# Holo-[acyl-carrier-protein] synthase: a minibinder examined substitution by substitution

The target is holo-[acyl-carrier-protein] synthase from the Bacteroidota/Chlorobiota group.

Target sequence: MSSVYGIGVDIEEVQRFEELTGKWGTRFEERMYTKMEIEYCRGKTSPAQHFAARFAAKEAFAKAIGTGWTGAFRWRDVEVRNDDAGKPHFILHNSLEEQFGQLNVHLSLSHTRAYVTAMVVIQNSGE

Starting binder, the first template: MTELEKILKKLQARLAELEKESAYWFKPALSNGADEKIYKEVMGETIETAAAVDLVKDMIKAAQ

In silico complex, binder last:
């Protein structure tokens, strides 16, 4: 039976991401998101909602792993992808993959027009 | 040092301070609404300052 390593929850306002993308465009996006994430979000009718969702997921992940999260340059190491059914999951890169890649990481997203919330549960691997 | 390089140095110094502030306000286990709001404001300024750094770097490269 696997134990819970950590849990994180985050909520984000979509309008904030409309403002960030409007003001900074690709300079904001490329700092925070992978090329795959940017392509996915820009392909949607409401890109800001999807950028907000990915940001919330990354923040929730940072909360779930604790105090090891150290700023914007690590945001792209926590990538959100959607499977064929549209279900989101994480791809971890670089040192985060090395540290946490063996754990079972679960992600759930929910939204209204104005807000997005993300919940992350990290389980230790089975013994 | 050019004026763009002076601006870049100031932005990078501000970014370093904001990264320290964002780490201070990050509260993974316990959070109240006031602390969370401060964190999100600091993180927002961090993101914008980083974008400004990139803009100035592009301007310096274009001037070479």
């Amino acid at each position: 039976m696997s134990s819970v390593y950590g849990i994180g929850v985050d909520i984000e306002e979509v309008q904030r991401f409309e403002e960030l993308t409007g003001k900074w465009g690709t300079r904001f996006e490329e700092r925070m998101y992978t090329k795959m994430e940017i392509e996915y979000c820009r392909g949607k009718t409401s890109p800001a909602q999807h950028f907000a969702a990915r940001f919330a997921a990354k923040e929730a992940f940072a909360k779930a792993i604790g105090t090891g999260w150290t700023g914007a340059f690590r945001w792209r190491d926590v990538e959100v992808r959607n499977d064929d059914a549209g279900k989101p999951h994480f791809i971890l890169h670089n040192s985060l993959e090395e540290q946490f890649g063996q754990l079972n990481v679960h992600l759930s997203l929910s939204h209204t027009r104005a807000y997005v919330t993300a919940m992350v549960v990290i389980q230790n691997s089975g013994e | 040092m050019t004026e763009l390089e002076k601006i870049l140095k100031k932005l990078q110094a501000r970014l370093a301070e904001l990264e320290k502030e964002s780490a201070y306000w990050f509260k993974p286990a316990l959070s109240n609404g006031a602390d969370e709001k401060i964190y999100k404001e600091v993180m927002g300024e961090t993101i914008e300052t980083a974008a400004a750094v990139d803009l100035v770097k592009d301007m310096i490269k274009a001037a070479q």

Every structure and every binding outcome below is computed by a structure prediction model; none has been measured in an assay.

## Helix 2 beside W24 and R27, and a stop on helix 1

Does the pair of substitutions A to W at position 51 and A to Y at position 52 disrupt the binder's association with the target?

Result: Yes, association is predicted to be strongly disrupted, and the template stays as it was. In the template, A51 and A52 sit on the binder's helix 2, and both rest against the target's W24. With W51 and Y52 the model finds no placement it trusts, so there are no new contacts to read. Two small side chains become two large aromatic ones at once, and crowding is a likely reason. The design cannot say which substitution matters more.

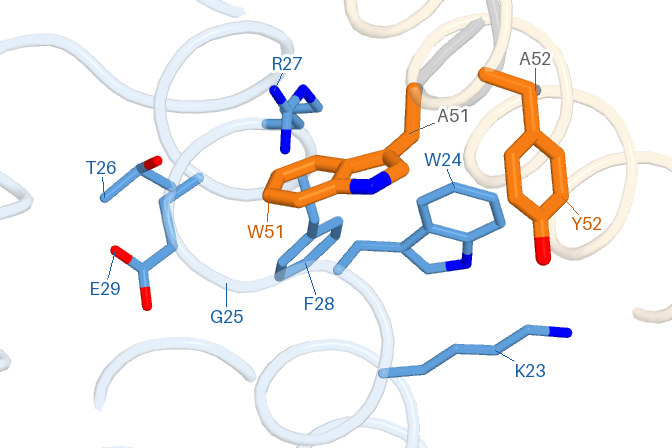
A to W at position 51 and A to Y at position 52, laid onto the template's pose near the target's W24, R27 and F28, with old side chains gray, new ones orange and target residues blue. Only one of the repeated predictions is pictured each time, with dashes for its possible hydrogen bonds; the text goes by what most predictions agree on, which may be fewer bonds.

Evaluate L to E at position 55: better binder, worse binder, or equivalent?

Result: Worse binder, by prediction, so L55 is kept. This helix 2 residue lies against the target's R27 in the template. With E55 the predicted placement is no longer reliable. The result is not obvious from charge, since an acidic side chain could in principle pair with R27. Perhaps the nonpolar contact made by L is worth more here, but the contacts do not settle it.

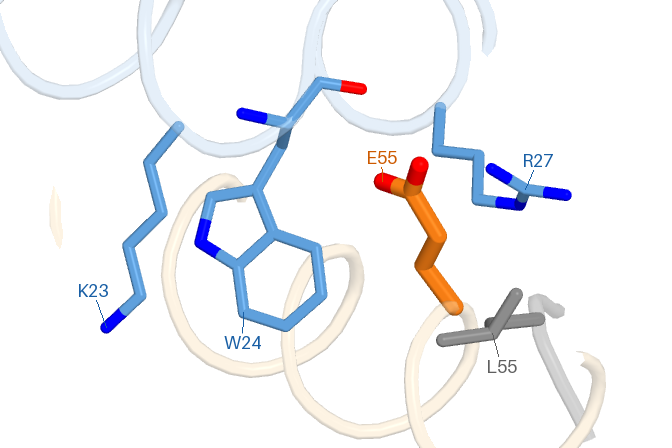
L to E at position 55, laid onto the template's pose, with the target's K23, W24 and R27.

State whether R to K at position 14 is favourable or unfavourable for binding.

Result: Neither; it looks neutral in the prediction, and the template is unchanged. Position 14 is on the binder's helix 1, and neither R14 nor K14 holds a steady contact with the target. The substitution also keeps the positive charge, so a flat outcome is unsurprising.

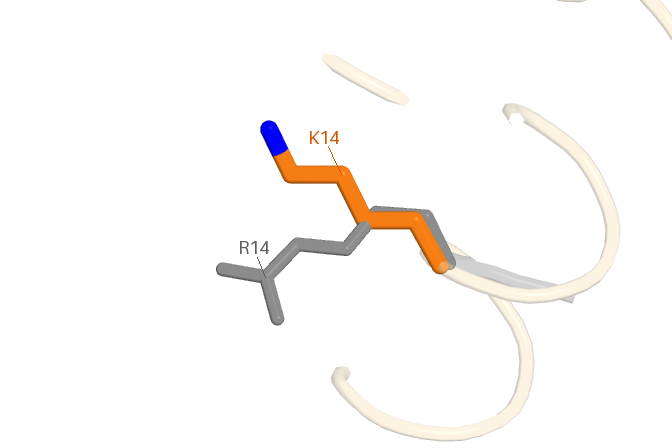
R to K at position 14, with no target residue close enough to be drawn.

Does D to N at position 58 disrupt the binder's association with the target?

Result: Yes, the model expects association to be strongly disrupted, and D58 stays in the template. D58, on helix 2, forms a salt bridge with the target's R27. N58 is close to it in size but carries no charge, and the design loses its dependable placement. Since this is the only substitution, the loss points to the negative charge as the feature that matters, probably through its pairing with R27.

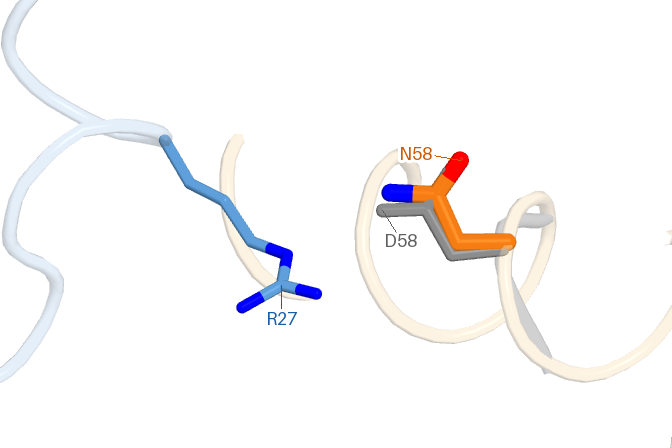
D to N at position 58, laid onto the template's pose, with the target's R27.

## The acidic strand and E59

Evaluate K to Q at position 40: better binder, worse binder, or equivalent?

Result: A much worse binder, as predicted, and the template keeps K40. This helix 2 residue is among the busiest in the template. Its side chain forms salt bridges with the target's D10 and E12 and hydrogen-bonds to the backbone of I11, while its own backbone hydrogen-bonds to R16. Q40 is polar but neutral, and no confident arrangement survives. The likely reason is the lost positive charge facing two acidic target residues.

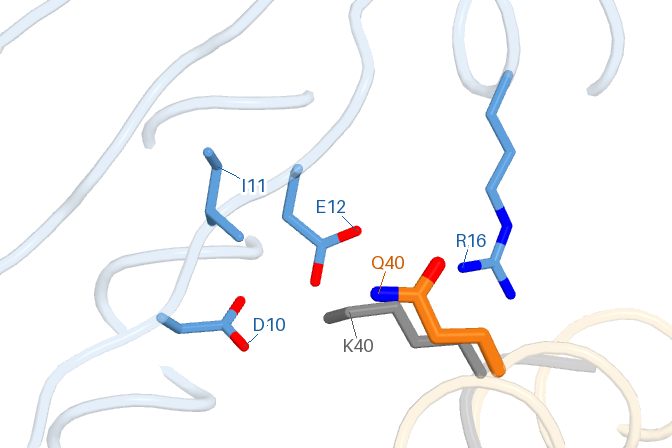
K to Q at position 40, laid onto the template's pose, with the target's D10, I11, E12 and R16.

State whether Y to F at position 39 together with A to Y at position 51 is favourable or unfavourable for binding.

Result: Strongly unfavourable, according to the prediction, so neither substitution is carried forward. In the template, Y39 touches the target's E59 and hydrogen-bonds to it, while A51 rests against W24. The new design has no placement the model is sure of. F39 lacks the hydroxyl group that lets Y hydrogen-bond, and Y51 is far bulkier than A. Either change could be responsible, and this design does not separate them.

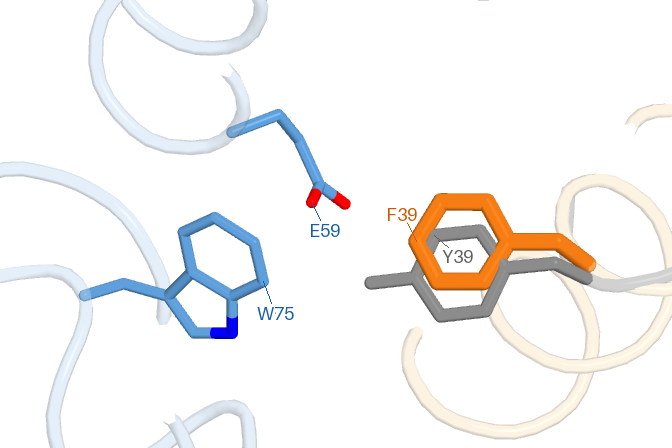
Y to F at position 39, laid onto the template's pose, with the target's E59 and W75.

## The helix from W24 to R31, and the edge at F73

Does A to L at position 51 disrupt the binder's association with the target?

Result: No, association is predicted to be promoted, and by a large margin. L51 is carried forward into a new template. Where A51 reaches only the target's W24, L51 touches W24, R27, F28 and R31. The neighbouring A52 gives up its own contact with W24, a cost that appears to be outweighed. A larger nonpolar side chain covering more of this target helix is the probable source of the gain.

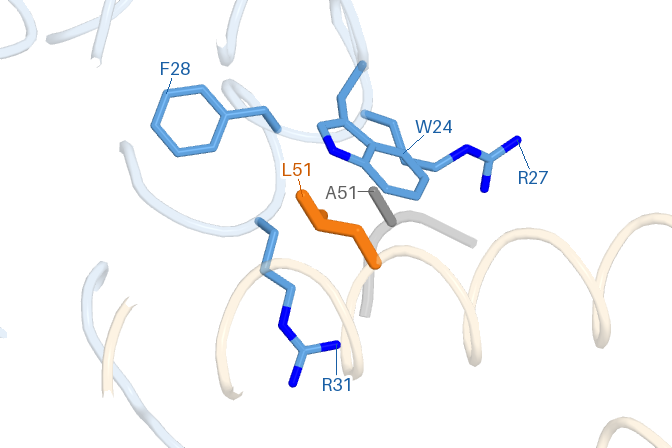
A to L at position 51, with the target's W24, R27, F28 and R31.

Evaluate T to H at position 46: better binder, worse binder, or equivalent?

Result: Equivalent, as far as the prediction shows, and T46 remains in the template. T46, on helix 2, lies against the target's F73, and H46 makes no steady contact with the target at all. Losing that contact costs nothing visible, which suggests that it contributes little to the predicted binding.

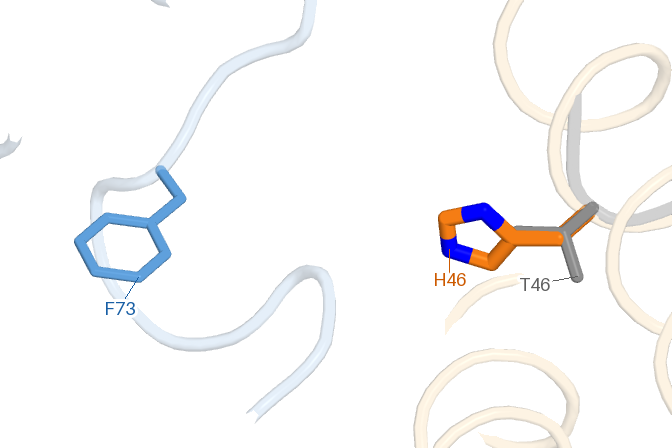
T to H at position 46, with the target's F73.

State whether E to Q at position 19 together with L to F at position 51 is favourable or unfavourable for binding.

Result: Unfavourable in the prediction, though not drastically so, and the template keeps E19 and L51. E19, on helix 1, only grazes the target's G71, and Q19 loses even that. F51 still touches W24, F28 and R31 and adds M32, but it lets go of R27. Nearby, the binder's I47 loses its contact with F28. The larger aromatic ring may fit less well than L, though the two substitutions came together and the contact changes are modest.

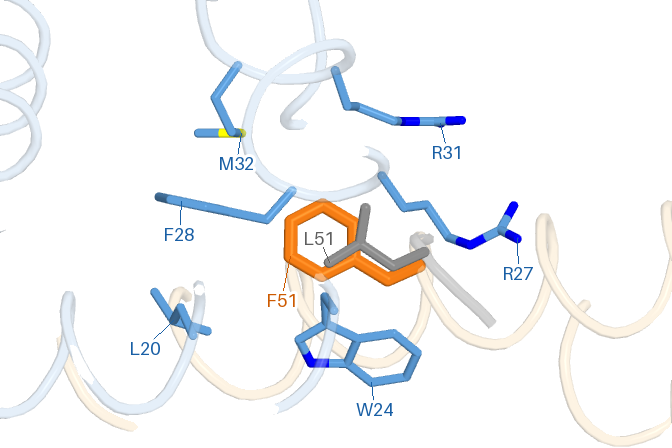
L to F at position 51, with the target's W24, R27, F28, R31 and M32.

## The aromatic patch: F55, F73 and W75

Does M to L at position 43 disrupt the binder's association with the target?

Result: No, predicted association is essentially unaffected, and M43 stays in the template. M43, on helix 2, lies against the target's F73 and W75. L43 keeps W75 and loses F73. Both side chains are nonpolar and of similar size, which fits the lack of any clear difference.

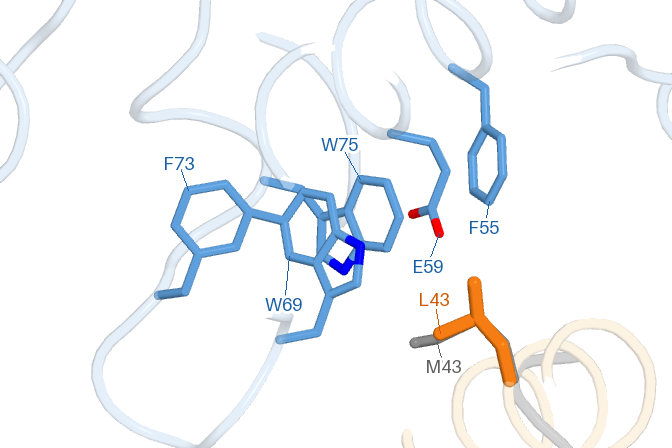
M to L at position 43, with the target's F55, E59, W69, F73 and W75.

Evaluate I to N at position 47: better binder, worse binder, or equivalent?

Result: A far worse binder, by prediction, and I47 is retained. In the template this helix 2 residue sits among the target's F28, M32 and F55, all nonpolar. N47 leaves the model without a trustworthy placement. With nothing else changed, the result suggests that a polar side chain is poorly suited to such greasy surroundings.

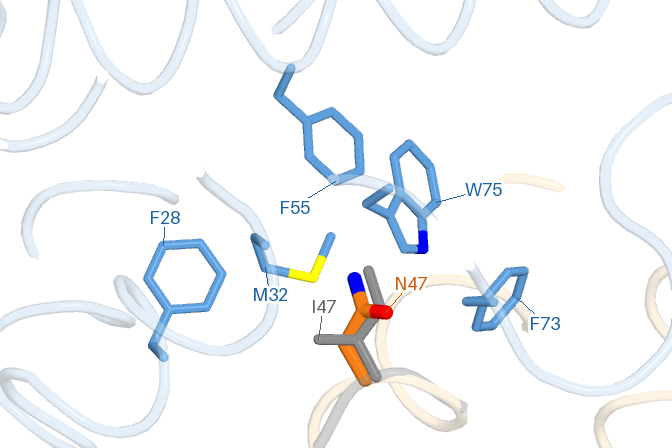
I to N at position 47, laid onto the template's pose, with the target's F28, M32, F55, F73 and W75.

## The polar and charged positions of helix 2

State whether Y to H at position 39 together with E to W at position 48 is favourable or unfavourable for binding.

Result: Strongly unfavourable, the model predicts, so the template is unchanged. Y39 contacts the target's E59 and hydrogen-bonds to it. E48 forms a salt bridge with K23, hydrogen-bonds to W24 and lies against L20 and W24. None of this can be traced in the new design, whose placement is uncertain. W48 has no negative charge to offer K23, a plausible part of the loss, but the effect of H39 cannot be told apart from it.

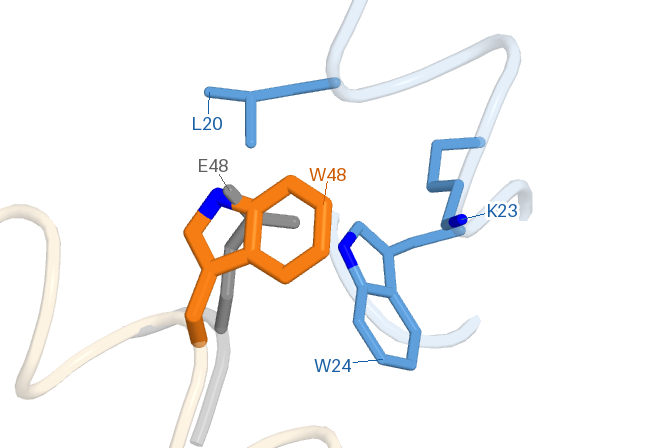
E to W at position 48, with the target's L20, K23 and W24.

Does the pair K to P at position 40 and E to Q at position 48 disrupt the binder's association with the target?

Result: Yes, association is predicted to be severely disrupted, and both original residues stay. K40 pairs with the target's D10 and E12 and hydrogen-bonds to the backbone of I11; E48 pairs with K23 and also contacts L20 and W24. P40 and Q48 are both uncharged, and no reliable pose remains. Lost charge pairing is the simplest inference. K40 has already proved sensitive on its own, so the share due to Q48 stays unknown.

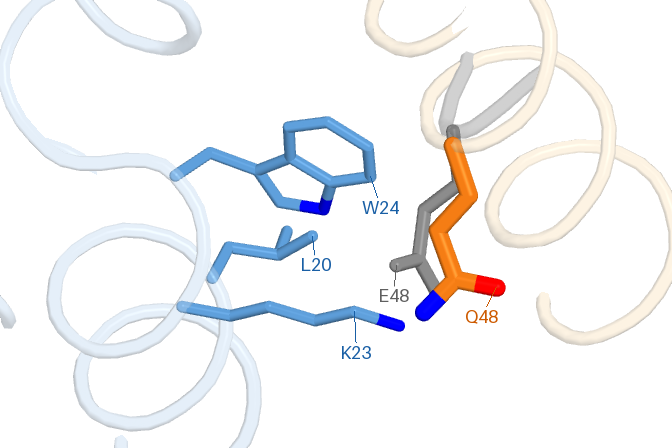
E to Q at position 48, laid onto the template's pose, with the target's L20, K23 and W24.

Evaluate P to Q at position 28 together with D to L at position 54: better binder, worse binder, or equivalent?

Result: A much worse binder in the prediction, and the template keeps P28 and D54. P28, on helix 1, lightly touches the target's K63 and G66; Q28 touches neither steadily. On helix 2, D54 forms a salt bridge with R31, whereas L54 only brushes it. The binder's I47 also loses M32. L54 has no charge to pair with R31, which may explain much of the drop, but the substitutions were not tried apart.

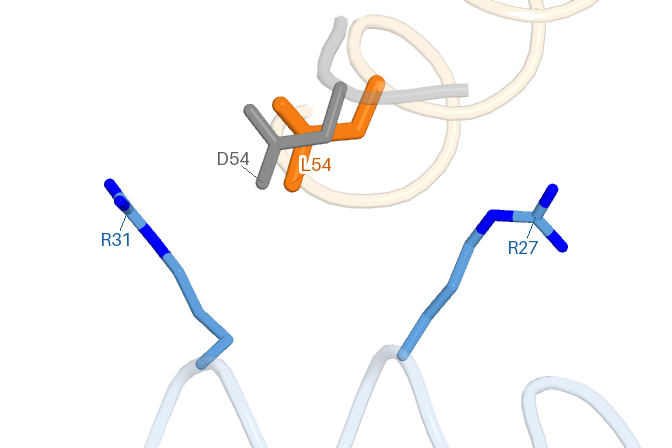
D to L at position 54, with the target's R27 and R31.

## From W75 across to R27

State whether S to Q at position 22 together with M to R at position 43 is favourable or unfavourable for binding.

Result: Favourable, by prediction, and both substitutions are carried forward in a new template. S22, on helix 1, has no steady contact with the target, and Q22 just grazes W69. On helix 2, M43 lies against F73 and W75. R43 gives up F73, keeps W75, adds contacts with F55 and E59, and forms salt bridges with E12 and E59. A positive charge between two acidic residues is a likely advantage, although the pair was never split.

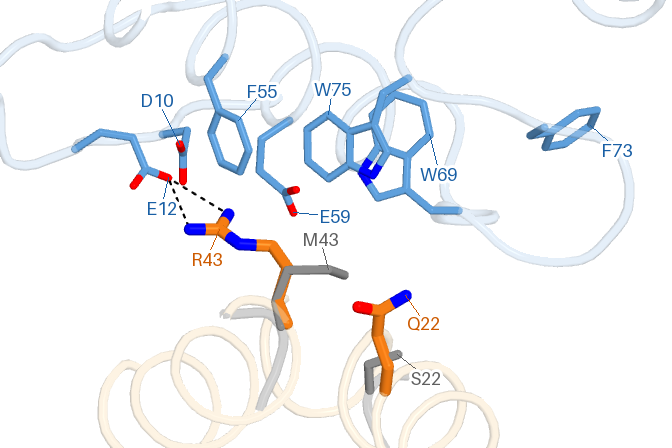
S to Q at position 22 and M to R at position 43, with the target's E12, F55, E59, W69 and W75.

Does the pair L to Q at position 30 and L to H at position 51 disrupt the binder's association with the target?

Result: Yes, the model expects strong disruption, so L30 and L51 remain. L30, on helix 1, rests against the target's K63, while L51 covers W24, R27, F28 and R31. The new design yields no dependable placement. Both substitutions swap a nonpolar side chain for a polar one, which probably weakens these contacts, but the damage cannot be assigned to one position.

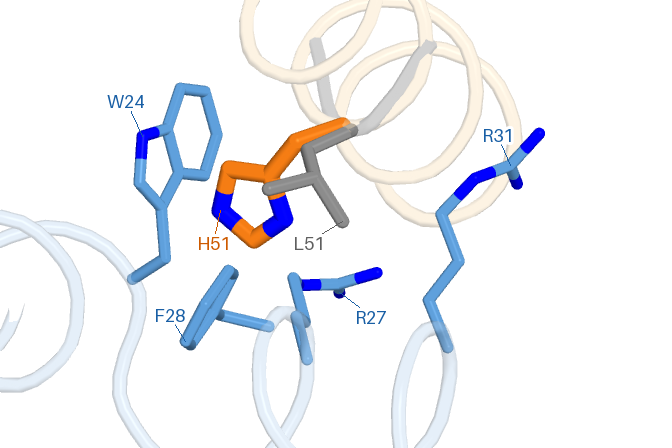
L to H at position 51, laid onto the template's pose, with the target's W24, R27, F28 and R31.

Evaluate G to P at position 33 together with G to W at position 44: better binder, worse binder, or equivalent?

Result: Better binder, as predicted, and P33 and W44 both enter the template. Both positions are on helix 2, and neither G touches the target steadily. P33 still does not. W44, however, lies against the target's R16, F17, L20 and F55. Elsewhere, the binder's I47 gains W75, R43 loses its packing against E59 and E48 loses its packing against W24. The broad new aromatic contact is a reasonable explanation, but any contribution from P33 is untested.

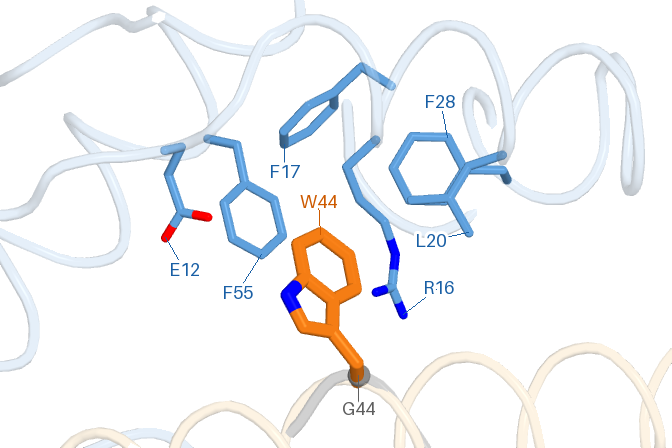
G to W at position 44, with the target's R16, F17, L20 and F55.

State whether K to L at position 27 together with L to F at position 51 is favourable or unfavourable for binding.

Result: Unfavourable, the prediction says, and the template keeps K27 and L51. On helix 1, K27 and L27 alike barely reach the target's G66. F51 again holds W24, F28 and R31, gains M32 and loses R27. The binder's E48 recovers its contact with W24, while I47 loses F28. As in the earlier design with F51, the ring's size may be a poor fit, but the contacts alone do not prove it.

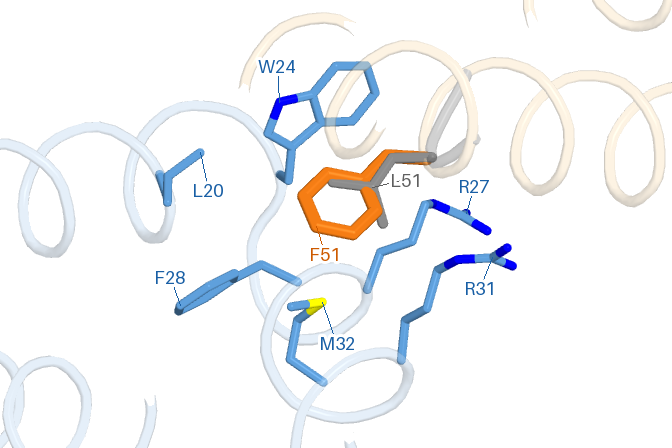
L to F at position 51, with the target's W24, R27, F28, R31 and M32.

## The whole interface

The best design overall is the last template. It differs from the starting binder by S to Q at position 22, G to P at position 33, M to R at position 43, G to W at position 44 and A to L at position 51. It is predicted to bind far better than the start, with a confident interface.

Final binder: MTELEKILKKLQARLAELEKEQAYWFKPALSNPADEKIYKEVRWETIETALAVDLVKDMIKAAQ

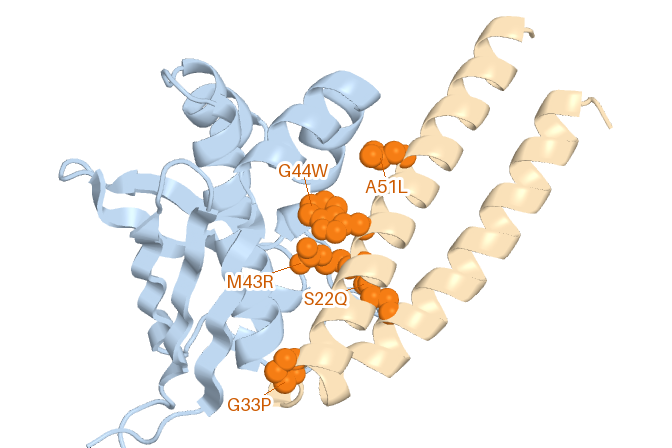
The whole final complex, with the target in pale blue, the binder in pale orange and the side chains that differ from the start as orange spheres.

## What this target wants from a binder

The predictions favour a helix that is greasy in the middle and charged around it, with each charge facing its opposite on the target.

Position 51 wants a mid-sized nonpolar side chain. L is strongly preferred to A, while F, W, Y and H all appear in worse designs, though always alongside another substitution. Position 47 wants to stay nonpolar among F28, M32, F55 and W75. Position 44 has room for a large aromatic against R16, F17, L20 and F55, with the caution that W44 arrived together with P33.

For the charges, K40 should stay positive to face D10 and E12, and D58 should stay negative to face R27; both are supported by single substitutions. E48 facing K23 and R16, and D54 facing R31, look similar, but were tested only in pairs. Position 43 accepts M or L equally, and R, facing E12 and E59, looks better still, though it came with Q22. Y39, which hydrogen-bonds to E59, is best left alone on present evidence.

At position 55, L is favoured over E even though R27 is nearby, a reminder that opposite charge is not always enough. Positions 14 and 46 tolerate the changes tried and offer little to gain from them.

What to avoid, then, is neutralising a paired charge, placing a polar side chain in the nonpolar centre, or crowding position 51 with a ring. These are lessons about predicted binding, and only an experiment can show whether they hold.